Client: The target is an I78 family peptidase inhibitor from Sphingomonas, perhaps one domain of it, and the binder is a nanobody, each numbered sequentially along its own chain.
Target sequence: MMKAFPLVALTLLACAPQPPLPGPAGKACSTARLGKLTGKVATVGLANEALKRSGATTSRAIGPGDAVTMDYRADRLNIHLDAKGNVDHFTCG
Starting nanobody sequence, the first lead: QVQLVESGGGLVQVGGSLRLSCVVSGSIPPFYGMGWYRQAPGKRREMVADIFTPDNIDYAGSVKGRFTISRDNAKKTSYLQMNNVKPEDTGVYYCRLFKRGFYWGQGTQVTVSS

Predicted starting complex, target first:
């Protein structure tokens, strides 16, 4: 007669109460989903859509020649614009 | 066509408070962002605060907790409340409108004295 072996549960450490993800959960900034917005006319509506797609908590618009602040914010989306007001590119920080 | 006029600058003592205003004149766009930037002598202009909506506001780390940006859309006005000012807050403060590009005001001087 074979004894049924109980399934050993994986360590509770992987499934146990984890601290929130590094930075805000679902609020870490990523540019991976922003490619379709590059080249478009930058508006408040675009800024808000880019914010949502990036997972960031705040955004700012950076013009040609603007100095970026010296503070790094992992949850901030930077919307870099060209001189015509179109989106040139995005960065996180 | 669109003009931005800052006011409220002046001399303020360290630890004091000052409120800057920026009035937008001309045609009202359906949507625009507003911001405050500052430039100290010999330095590049830096962001202080940007507001797109009440739920999308950003501050420079050096002013967070001390400065508050707000807007009154009916008055076409942005405000920067500056509390607990420090000597490094000295500079010319520019209002910026974000709509299909950038529009800048002429600037208002803020001088923090000890």
């Amino acid at each position: 007669m074979m004894k049924a072996f109980p399934l050993v549960a994986l360590t509770l450490l992987a499934c146990a109460p984890q601290p929130p993800l590094p930075g805000p959960a679902g609020k870490a900034c990523s540019t991976a989903r922003l490619g379709k917005l590059t080249g478009k006319v930058a508006t408040v509506g675009l800024a808000n859509e880019a914010l949502k797609r990036s997972g960031a908590t705040t955004s700012r618009a950076i013009g040609p020649g603007d100095a970026v602040t010296m503070d790094y914010r992992a949850d901030r989306l930077n919307i870099h614009l060209d001189a015509k007001g179109n989106v040139d590119h995005f960065t996180c920080g | 066509q669109v003009q931005l006029v800052e006011s409220g600058g002046g001399l303020v003592q360290v630890g004091g408070s000052l409120r800057l205003s920026c009035v937008v004149s001309g045609s009202i766009p359906p949507f625009y962002g507003m911001g405050w930037y500052r430039q100290a002598p010999g330095k590049r202009r830096e962001m202080v605060a940007d507001i797109f909506t009440p739920d999308n506001i950003d501050y420079a780390g050096s002013v967070k907790g001390r400065f508050t940006i707000s807007r009154d859309n009916a008055k076409k006005t942005s405000y920067l409340q500056m509390n607990n000012v420090k000597p490094e807050d000295t500079g010319v403060y520019y209002c910026r409108l974000f709509k299909r590009g950038f529009y800048w005001g002429q600037g208002t001087q803020v001088t923090v004295s000890s």
Everything said here about binding comes from computed structure predictions, not from measurements.

Client: The first mutant changes three binder residues: Tyr32→Arg in CDR1, and Arg100→Asn and Phe102→Tyr in CDR3. Tyr32 only grazes target Val44. Arg100 packs against target Val41 and pairs backbone to backbone with target Ala42. Phe102 lies against target Ala61, Ile62, Gly63 and Leu81. Is the set favourable or unfavourable for binding?

Consultant: Unfavourable, by prediction, so the starting design remains the current lead. The mutant's placement on the target is too uncertain to read new contacts. One possible reason is that tyrosine brings a polar hydroxyl to the largely apolar surface that Phe102 covers, but with three substitutions made together, none can be singled out.

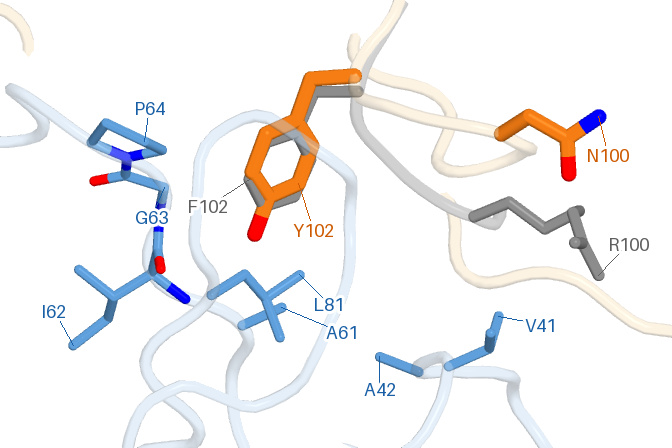
Arg100→Asn and Phe102→Tyr laid onto the earlier design's pose, with the old side chains gray, the new ones orange and target residues including Ala42, Ala61, Gly63 and Leu81 blue. Dashes in these pictures mark polar contacts in a single prediction; the discussion ignores those that don't recur across predictions.

Client: Next, on the same lead: Tyr32→Thr in CDR1, with Phe52→Tyr and Asp55→Pro in CDR2. Phe52 packs on target Val44, Ala47 and Arg60, while Tyr32 and Asp55 merely skim target Val44 and Thr57. Would this mutant bind weaker than the current lead, or stronger?

Consultant: Weaker, most likely, and the lead is unchanged. The model does not commit to a binding arrangement, so what the new residues touch is unknown. Proline stiffens the backbone and may disturb the CDR2 loop, though the other two substitutions could equally be responsible.

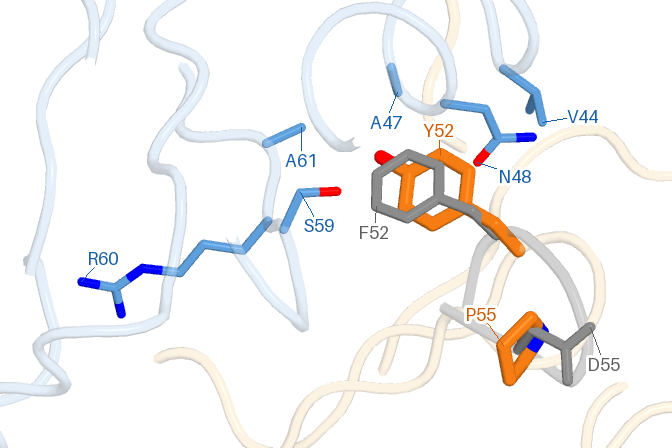
Phe52→Tyr and Asp55→Pro laid onto the earlier design's pose, near target Val44, Ala47, Asn48, Ser59, Arg60 and Ala61.

Client: Now Asp58→Thr in CDR2, with Phe98→Gln and Phe102→Ile in CDR3. Asp58 hydrogen-bonds to target Thr58 and forms salt bridges with target Arg73 and Arg76. Phe98 packs on target Ala42, Thr43, Ala61 and Leu81, and Phe102 covers target Ala61 to Gly63 and Leu81. How does this change affinity?

Consultant: It probably lowers it, and the lead stands. No dependable placement emerges for the mutant. Threonine has no charge to offer the two target arginines, which may be part of the cost, but two aromatic rings disappear at the same time and the shares cannot be separated.

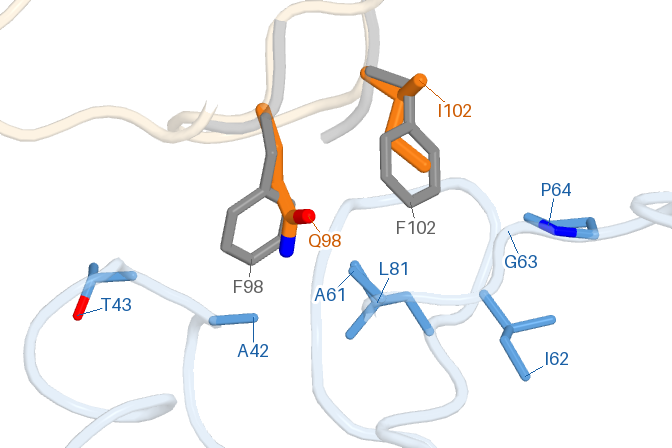
Phe98→Gln and Phe102→Ile laid onto the earlier design's pose, near target Ala42, Thr43, Ala61, Gly63 and Leu81.

Client: A single substitution this time: Phe31→Ile in CDR1. Phe31 has only slight contact with target Val44. Is it likely to strengthen binding?

Consultant: No, it probably weakens it, and the lead is kept. The prediction gives no trustworthy pose for Ile31. With so little contact at this position to begin with, the contacts do not explain the result.

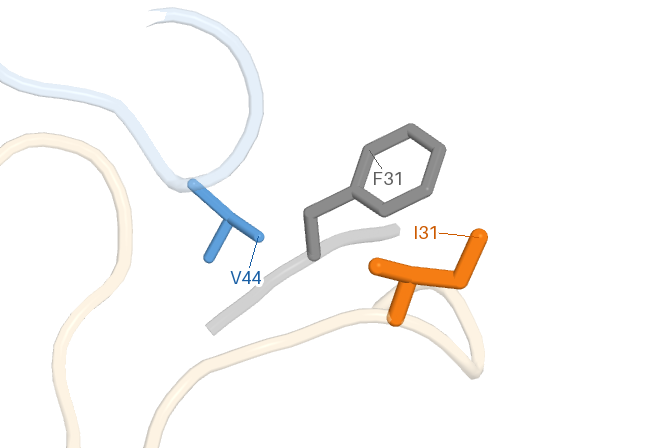
Phe31→Ile in CDR1, near target Val44.

Client: Then Phe102→Ile alone, in CDR3. The phenylalanine packs on target Ala61, Ile62, Gly63 and Leu81. Claim: this mutant and the current lead bind the target about equally. True or false?

Consultant: False; the mutant is predicted to bind worse, so the lead does not move. Its position on the target is left unresolved. Isoleucine is also hydrophobic, but it lacks the flat ring, which may leave this stretch of target less well covered. Here the substitution is expected to hurt unaided, although that does not settle its share in the earlier triple mutant.

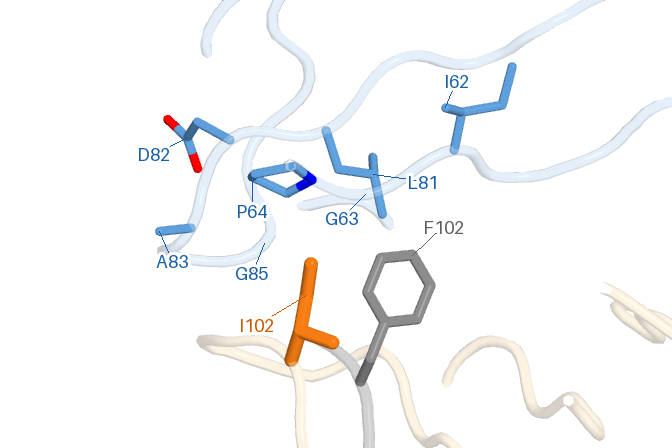
Phe102→Ile in CDR3, near target Ile62, Gly63, Pro64, Leu81 and Gly85.

Client: Three CDR1 substitutions together: Pro29→Gly, Tyr32→Val and Gly33→Val. Pro29 has no steady contact with the target, and Tyr32 and Gly33 just reach target Val44. Favourable or unfavourable?

Consultant: Favourable, and by a large predicted margin; this mutant becomes the current lead. Val32 now packs on target Ala42 and Thr43, and Val33 on target Ala61, while Gly29 still touches nothing steadily. Nearby, binder Asp50 gains packing on target Arg60 and a hydrogen bond to the backbone of target Ala61, and Phe52 gains target Ser59. There are losses too: Phe52 leaves target Val44, Asn56 gives up its hydrogen bond to target Asn48, and Phe98 leaves target Thr43. Compact hydrophobic side chains plausibly suit these small target residues, but the credit belongs to the set.

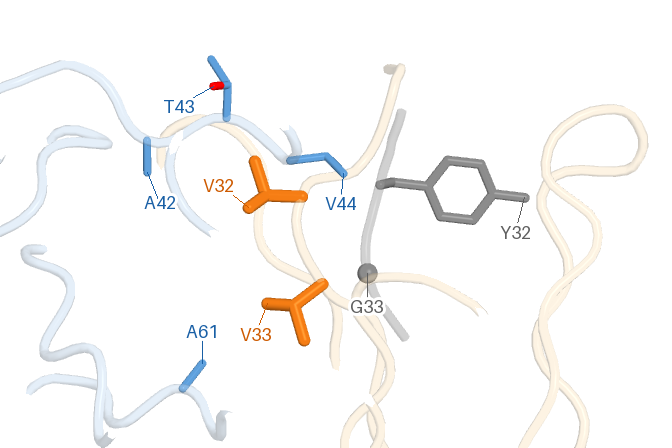
Tyr32→Val and Gly33→Val in CDR1, near target Ala42, Thr43, Val44 and Ala61.

Client: On that new lead: Val33→Ile in CDR1, Tyr59→Ile in CDR2 and Arg100→Phe in CDR3. Val33 packs on target Ala61, Tyr59 grazes target Arg73, and Arg100 now lies loosely by target Ala83, Lys84 and Gly85. Weaker or stronger than the current lead?

Consultant: Weaker, most likely, and by a lot; the lead stays. The model cannot place this mutant with confidence. Ile33 is bulkier than valine and may crowd the fit against target Ala61, but either of the other substitutions might also be at fault.

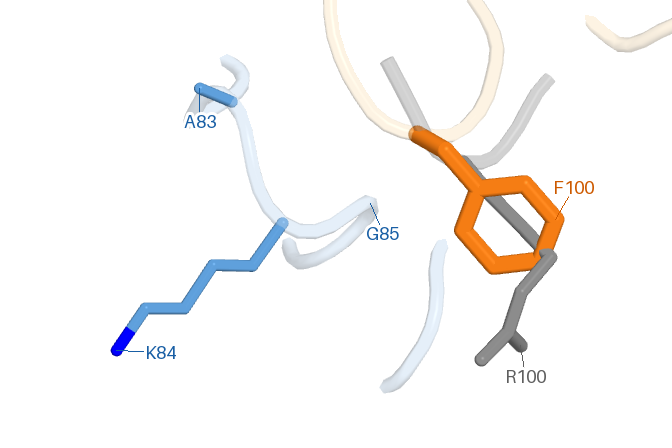
Arg100→Phe laid onto the earlier design's pose, near target Ala83, Lys84 and Gly85.

Client: Asp58→Asn in CDR2, alone. Asp58 hydrogen-bonds to target Thr58, packs on target Thr58 and Arg60, and forms salt bridges with target Arg73 and Arg76. How does the substitution change affinity?

Consultant: It probably lowers it greatly, so the lead holds. Asn58 keeps only its packing on target Arg60. The whole pose shifts, with Val32 losing target Ala42 and Asp50 losing its packing on target Arg60. The likely reason is charge: asparagine is close to aspartate in size but neutral, so it cannot form salt bridges with the arginines.

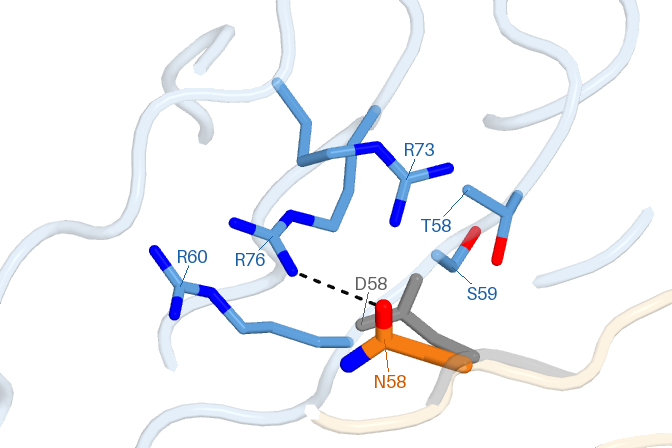
Asp58→Asn in CDR2, near target Thr58, Ser59, Arg60, Arg73 and Arg76.

Client: Thr53→Ser, also in CDR2. The threonine comes close to target Val44 and Asn48 without a firm contact. Is the substitution likely to strengthen binding?

Consultant: Yes, likely, by a plain margin, and this mutant is the new current lead. Ser53 hydrogen-bonds to target Asn48, and binder Asn56 regains its own hydrogen bond to that same residue. Serine keeps the hydroxyl but drops a methyl group, which may let it sit better beside the asparagine.

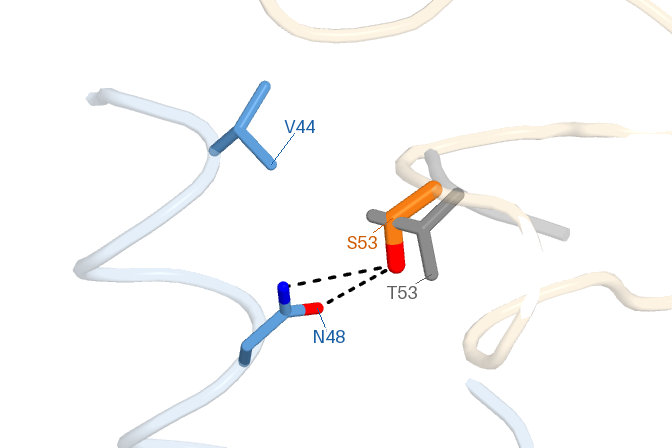
Thr53→Ser in CDR2, near target Val44 and Asn48.

Client: On that lead, Phe31→Ile in CDR1 returns, now paired with Arg100→Gly in CDR3. Phe31 lightly touches target Val44, and Arg100 lightly touches target Ala83 and Gly85. Claim: this mutant and the current lead bind about equally. True or false?

Consultant: False; the mutant is predicted to bind better, and it takes over as the current lead. The contacts do not really explain why. Ile31 still only touches target Val44, and Gly100 stays loosely beside target Ala83, Lys84 and Gly85. Elsewhere Asp58 gains packing on target Arg76, while Phe102 gives up target Ala61. Phe31→Ile was predicted to hurt when made alone on the starting design, so its effect may depend on its surroundings, and neither substitution earns the credit by itself.

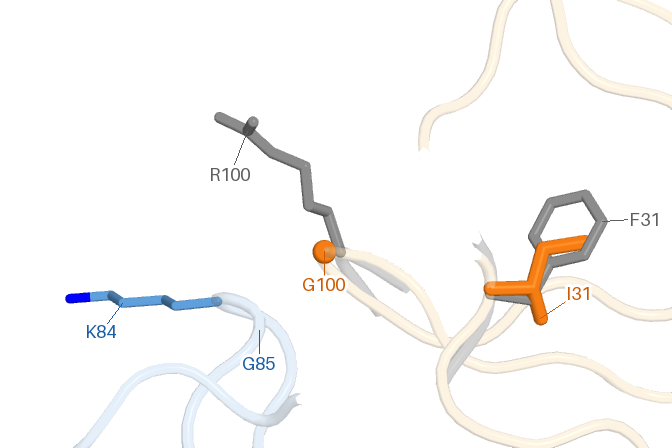
Phe31→Ile and Arg100→Gly, with target Lys84 and Gly85 drawn.

Client: Val32→Lys in CDR1, with Arg96→Phe and Phe98→Ser in CDR3. Val32 packs on target Ala42 and Thr43. Arg96 forms a salt bridge with target Asp66 and hydrogen-bonds to the backbone of target Ala61. Phe98 packs on target Ala42, Leu81 and Gly85. Is this set favourable or unfavourable?

Consultant: Strongly unfavourable, by prediction; the lead is retained. No believable pose comes out of the model. Phenylalanine cannot form a salt bridge with target Asp66, one plausible cost among three that remain tangled together.

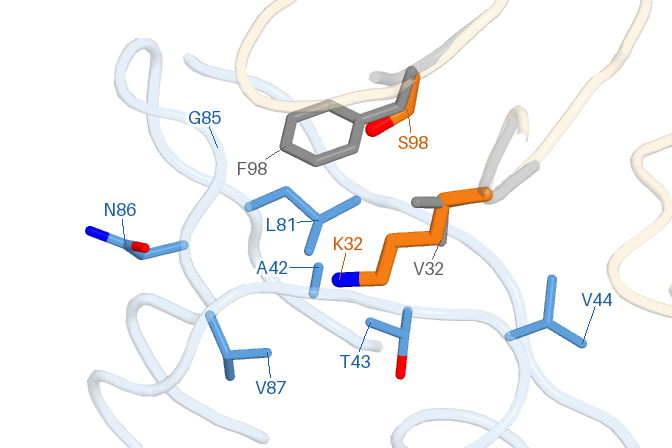
Val32→Lys and Phe98→Ser laid onto the earlier design's pose, near target Ala42, Thr43, Leu81 and Gly85.

Client: Val32→Gln alone, then. The valine packs on target Ala42 and Thr43. Weaker or stronger than the current lead?

Consultant: Much weaker, most likely, and the lead is unaffected. How Gln32 would sit remains unclear from the prediction. Glutamine is longer and polar, which probably suits this small, partly apolar spot poorly. Since nothing else changes, the predicted loss belongs to position 32.

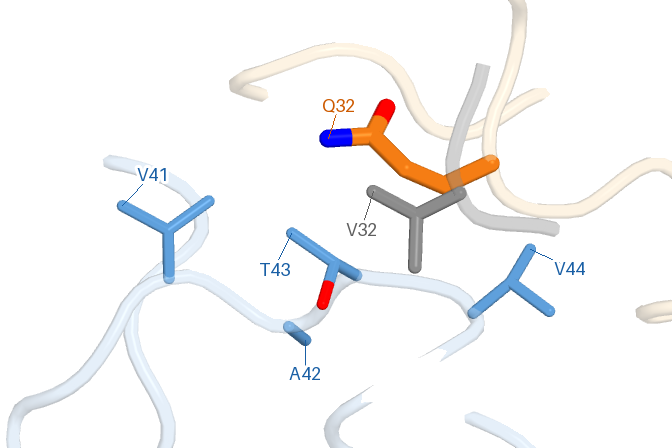
Val32→Gln in CDR1, near target Val41, Ala42, Thr43 and Val44.

Client: Ile31→Arg and Val32→Ala in CDR1, with Asp55→Ser in CDR2. Val32 has the packing on target Ala42 and Thr43; Ile31 and Asp55 have only passing contact with target Val44 and Leu51. How does this change affinity?

Consultant: It probably lowers it by a large amount, leaving the lead in place. The interface is not defined well enough to list contacts. Alanine is hydrophobic but smaller than valine, so it may fill the space beside target Ala42 and Thr43 less fully; the other two substitutions could matter as much.

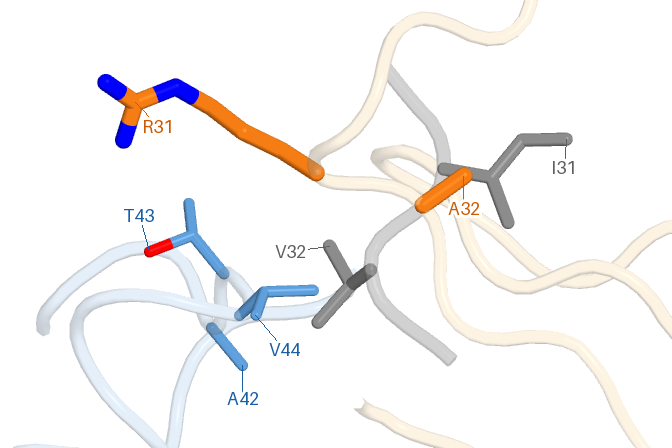
Ile31→Arg and Val32→Ala in CDR1, near target Ala42, Thr43 and Val44.

Client: Two CDR2 substitutions, Asp50→Glu and Asn56→His. Asp50 packs on target Arg60 and hydrogen-bonds to the backbone of target Ala61. Asn56 hydrogen-bonds to target Asn48 and Ser59, including the backbone of Ser59, and packs on target Leu51. Is the pair likely to strengthen binding?

Consultant: No, it probably weakens it severely, and the lead remains. Yet Glu50 keeps both of the aspartate's contacts. His56 packs on target Ala47 and Leu51 and still hydrogen-bonds to target Asn48 and Ser59, but no longer to the Ser59 backbone. Binder Ile57 gains a backbone hydrogen bond to target Thr58. Against that, Val33 and Phe52 lose target Ala61, and Met47 loses target Arg60. Both new side chains are larger, which may push these neighbours out of place, but the pair cannot be divided.

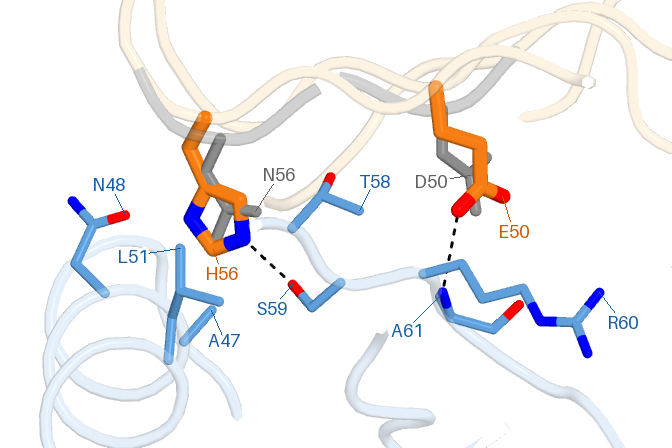
Asp50→Glu and Asn56→His in CDR2, near target Ala47, Asn48, Leu51, Ser59, Arg60 and Ala61.

Client: In CDR3, Arg96→Ile with Gly101→Leu. Arg96 holds the salt bridge to target Asp66 and the hydrogen bond to the backbone of target Ala61; Gly101 slightly touches target Asp82, Ala83 and Gly85. Claim: mutant and current lead bind about equally. True or false?

Consultant: False; the mutant is predicted to bind far worse, and the lead is not replaced. The model offers no reliable geometry. Isoleucine has neither charge nor hydrogen-bonding groups in its side chain, so it cannot replace what Arg96 does, though Leu101 may add a cost of its own.

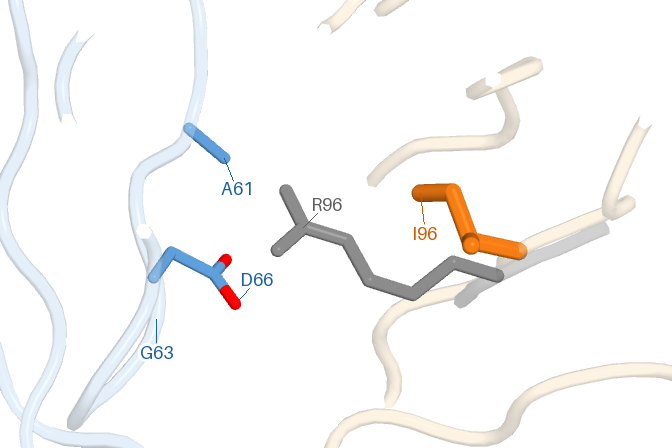
Arg96→Ile in CDR3, near target Ala61, Gly63 and Asp66.

Client: Phe52→Ile in CDR2 with Phe102→Tyr in CDR3. Phe52 packs on target Ala47, Ser59, Arg60, Ala61 and Ile79, and Phe102 on target Gly63, Pro64 and Leu81. Favourable or unfavourable?

Consultant: Markedly unfavourable, as modelled, so the lead persists. Where the two new side chains would settle is not predicted with any assurance. Losing the ring at position 52 may uncover part of that broad contact, but the tyrosine changes alongside it and the blame stays shared.

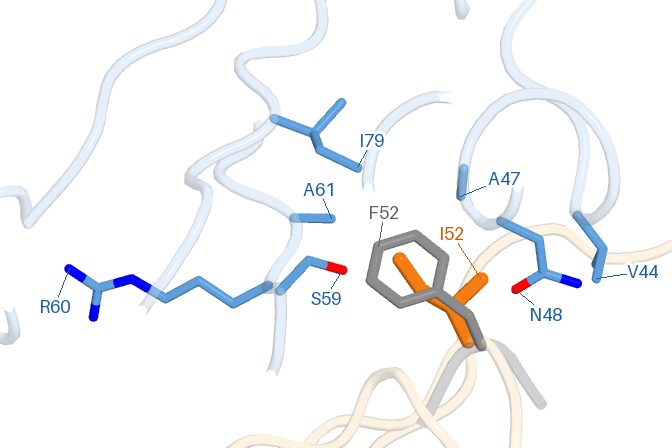
Phe52→Ile in CDR2, near target Ala47, Ser59, Arg60, Ala61 and Ile79.

Client: Phe98→Arg in CDR3, alone. The phenylalanine packs on target Ala42, Leu81 and Gly85. Weaker or stronger?

Consultant: Far weaker, most likely, and the lead carries on. Arg98 still packs on target Leu81 and Gly85 but loses Ala42. Met47 and Asp50 also lose their packing on target Arg60, and Asp58 loses its packing on target Arg76. A charged side chain is probably a poor replacement for an aromatic ring on this mostly apolar patch.

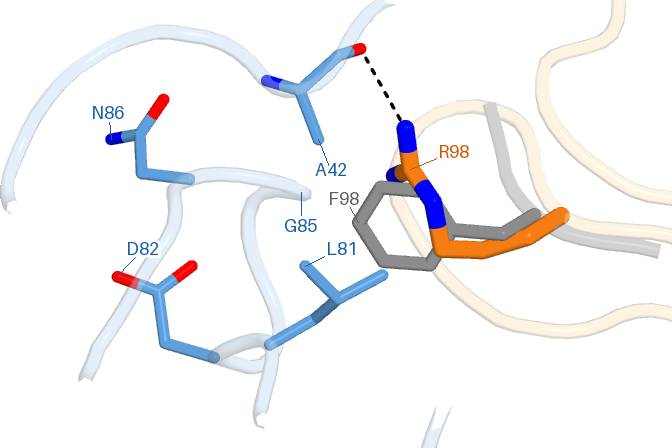
Phe98→Arg in CDR3, near target Ala42, Leu81, Asp82, Gly85 and Asn86.

Client: Arg96→Lys and Phe102→Leu, both in CDR3. Arg96 pairs with target Asp66 and the backbone of target Ala61; Phe102 packs on target Gly63, Pro64 and Leu81. How does this change affinity?

Consultant: It probably lowers it sharply, and the lead is untouched. The mutant's pose is too doubtful to describe. Lysine keeps the positive charge, so loss of charge is not the explanation; leucine gives up the aromatic ring, which may matter, but the two effects are not separated.

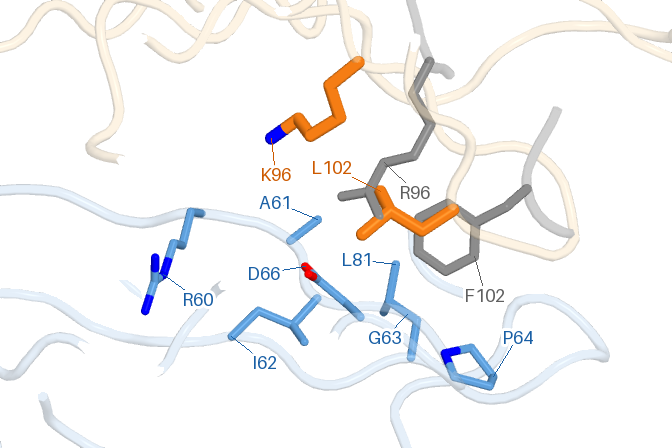
Arg96→Lys and Phe102→Leu in CDR3, near target Ala61, Gly63, Pro64, Asp66 and Leu81.

Client: Asp50→Tyr in CDR2, alone. The aspartate packs on target Arg60 and hydrogen-bonds to the backbone of target Ala61. Is this likely to strengthen binding?

Consultant: No, it probably weakens it drastically, and the lead is kept. The prediction does not fix Tyr50 in any clear position. Tyrosine is much bulkier and has no negative charge to set beside target Arg60, a likely reason for the loss.

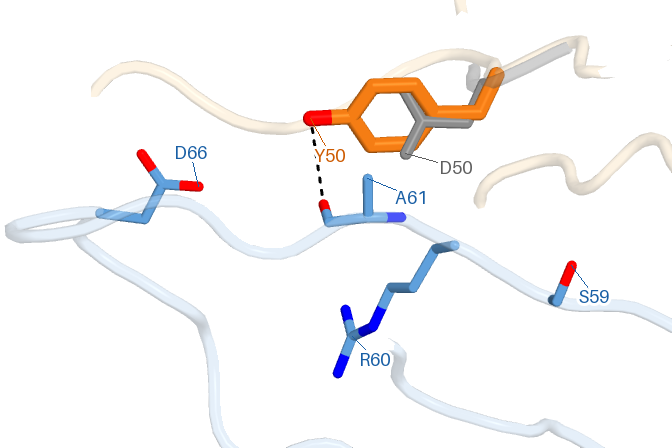
Asp50→Tyr in CDR2, near target Ser59, Arg60, Ala61 and Asp66.

Client: Which design is best overall, and what does this target want from a binder?

Consultant: The best is the one carrying Pro29→Gly, Phe31→Ile, Tyr32→Val, Gly33→Val, Thr53→Ser and Arg100→Gly, predicted to bind far better than the starting design.
Final nanobody sequence: QVQLVESGGGLVQVGGSLRLSCVVSGSIGPIVVMGWYRQAPGKRREMVADIFSPDNIDYAGSVKGRFTISRDNAKKTSYLQMNNVKPEDTGVYYCRLFKGGFYWGQGTQVTVSS

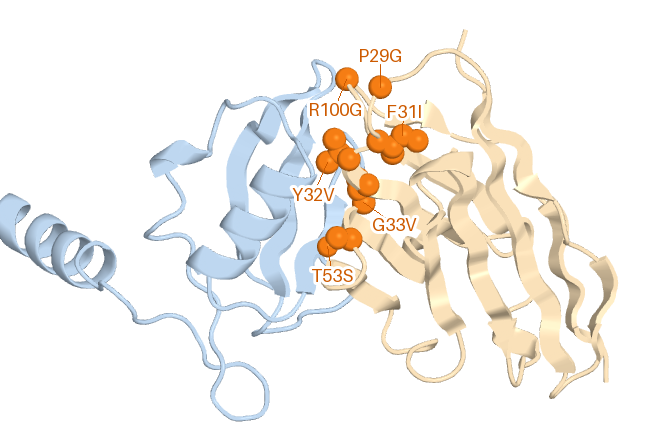
The whole final complex, with the target pale blue, the binder pale orange and the side chains that differ from the start shown as orange spheres.

Consultant: The predictions favor a binder that matches charge at the edges and covers apolar surface between them. Asp58 should stay acidic to face target Arg73 and Arg76; even the neutral look-alike asparagine is expected to cost a great deal. Asp50, beside target Arg60, should not become tyrosine, and glutamate is doubtful, having been tried only with Asn56→His. Arg96 faces target Asp66, and every mutant that replaces it is predicted to lose, lysine included, though always with other changes present.

Phe98 and Phe102 cover the surface around target Leu81. Arginine at 98 and isoleucine at 102 are each predicted to hurt alone; tyrosine and leucine at 102 appear only in losing combinations. Phe52 is best left aromatic and unaltered, with the same caution about combinations.

In CDR1, valine at 32 suits target Ala42 and Thr43, and glutamine there is to be avoided. Valine at 33 fits beside target Ala61, although its own contribution is not isolated. In CDR2, a small hydroxyl side chain, serine, is favored at 53 near target Asn48, with Asn56 kept beside it. Positions 31 and 100 touch the target only lightly in the final design. Isoleucine and glycine are favored there as a pair, for reasons the contacts leave open.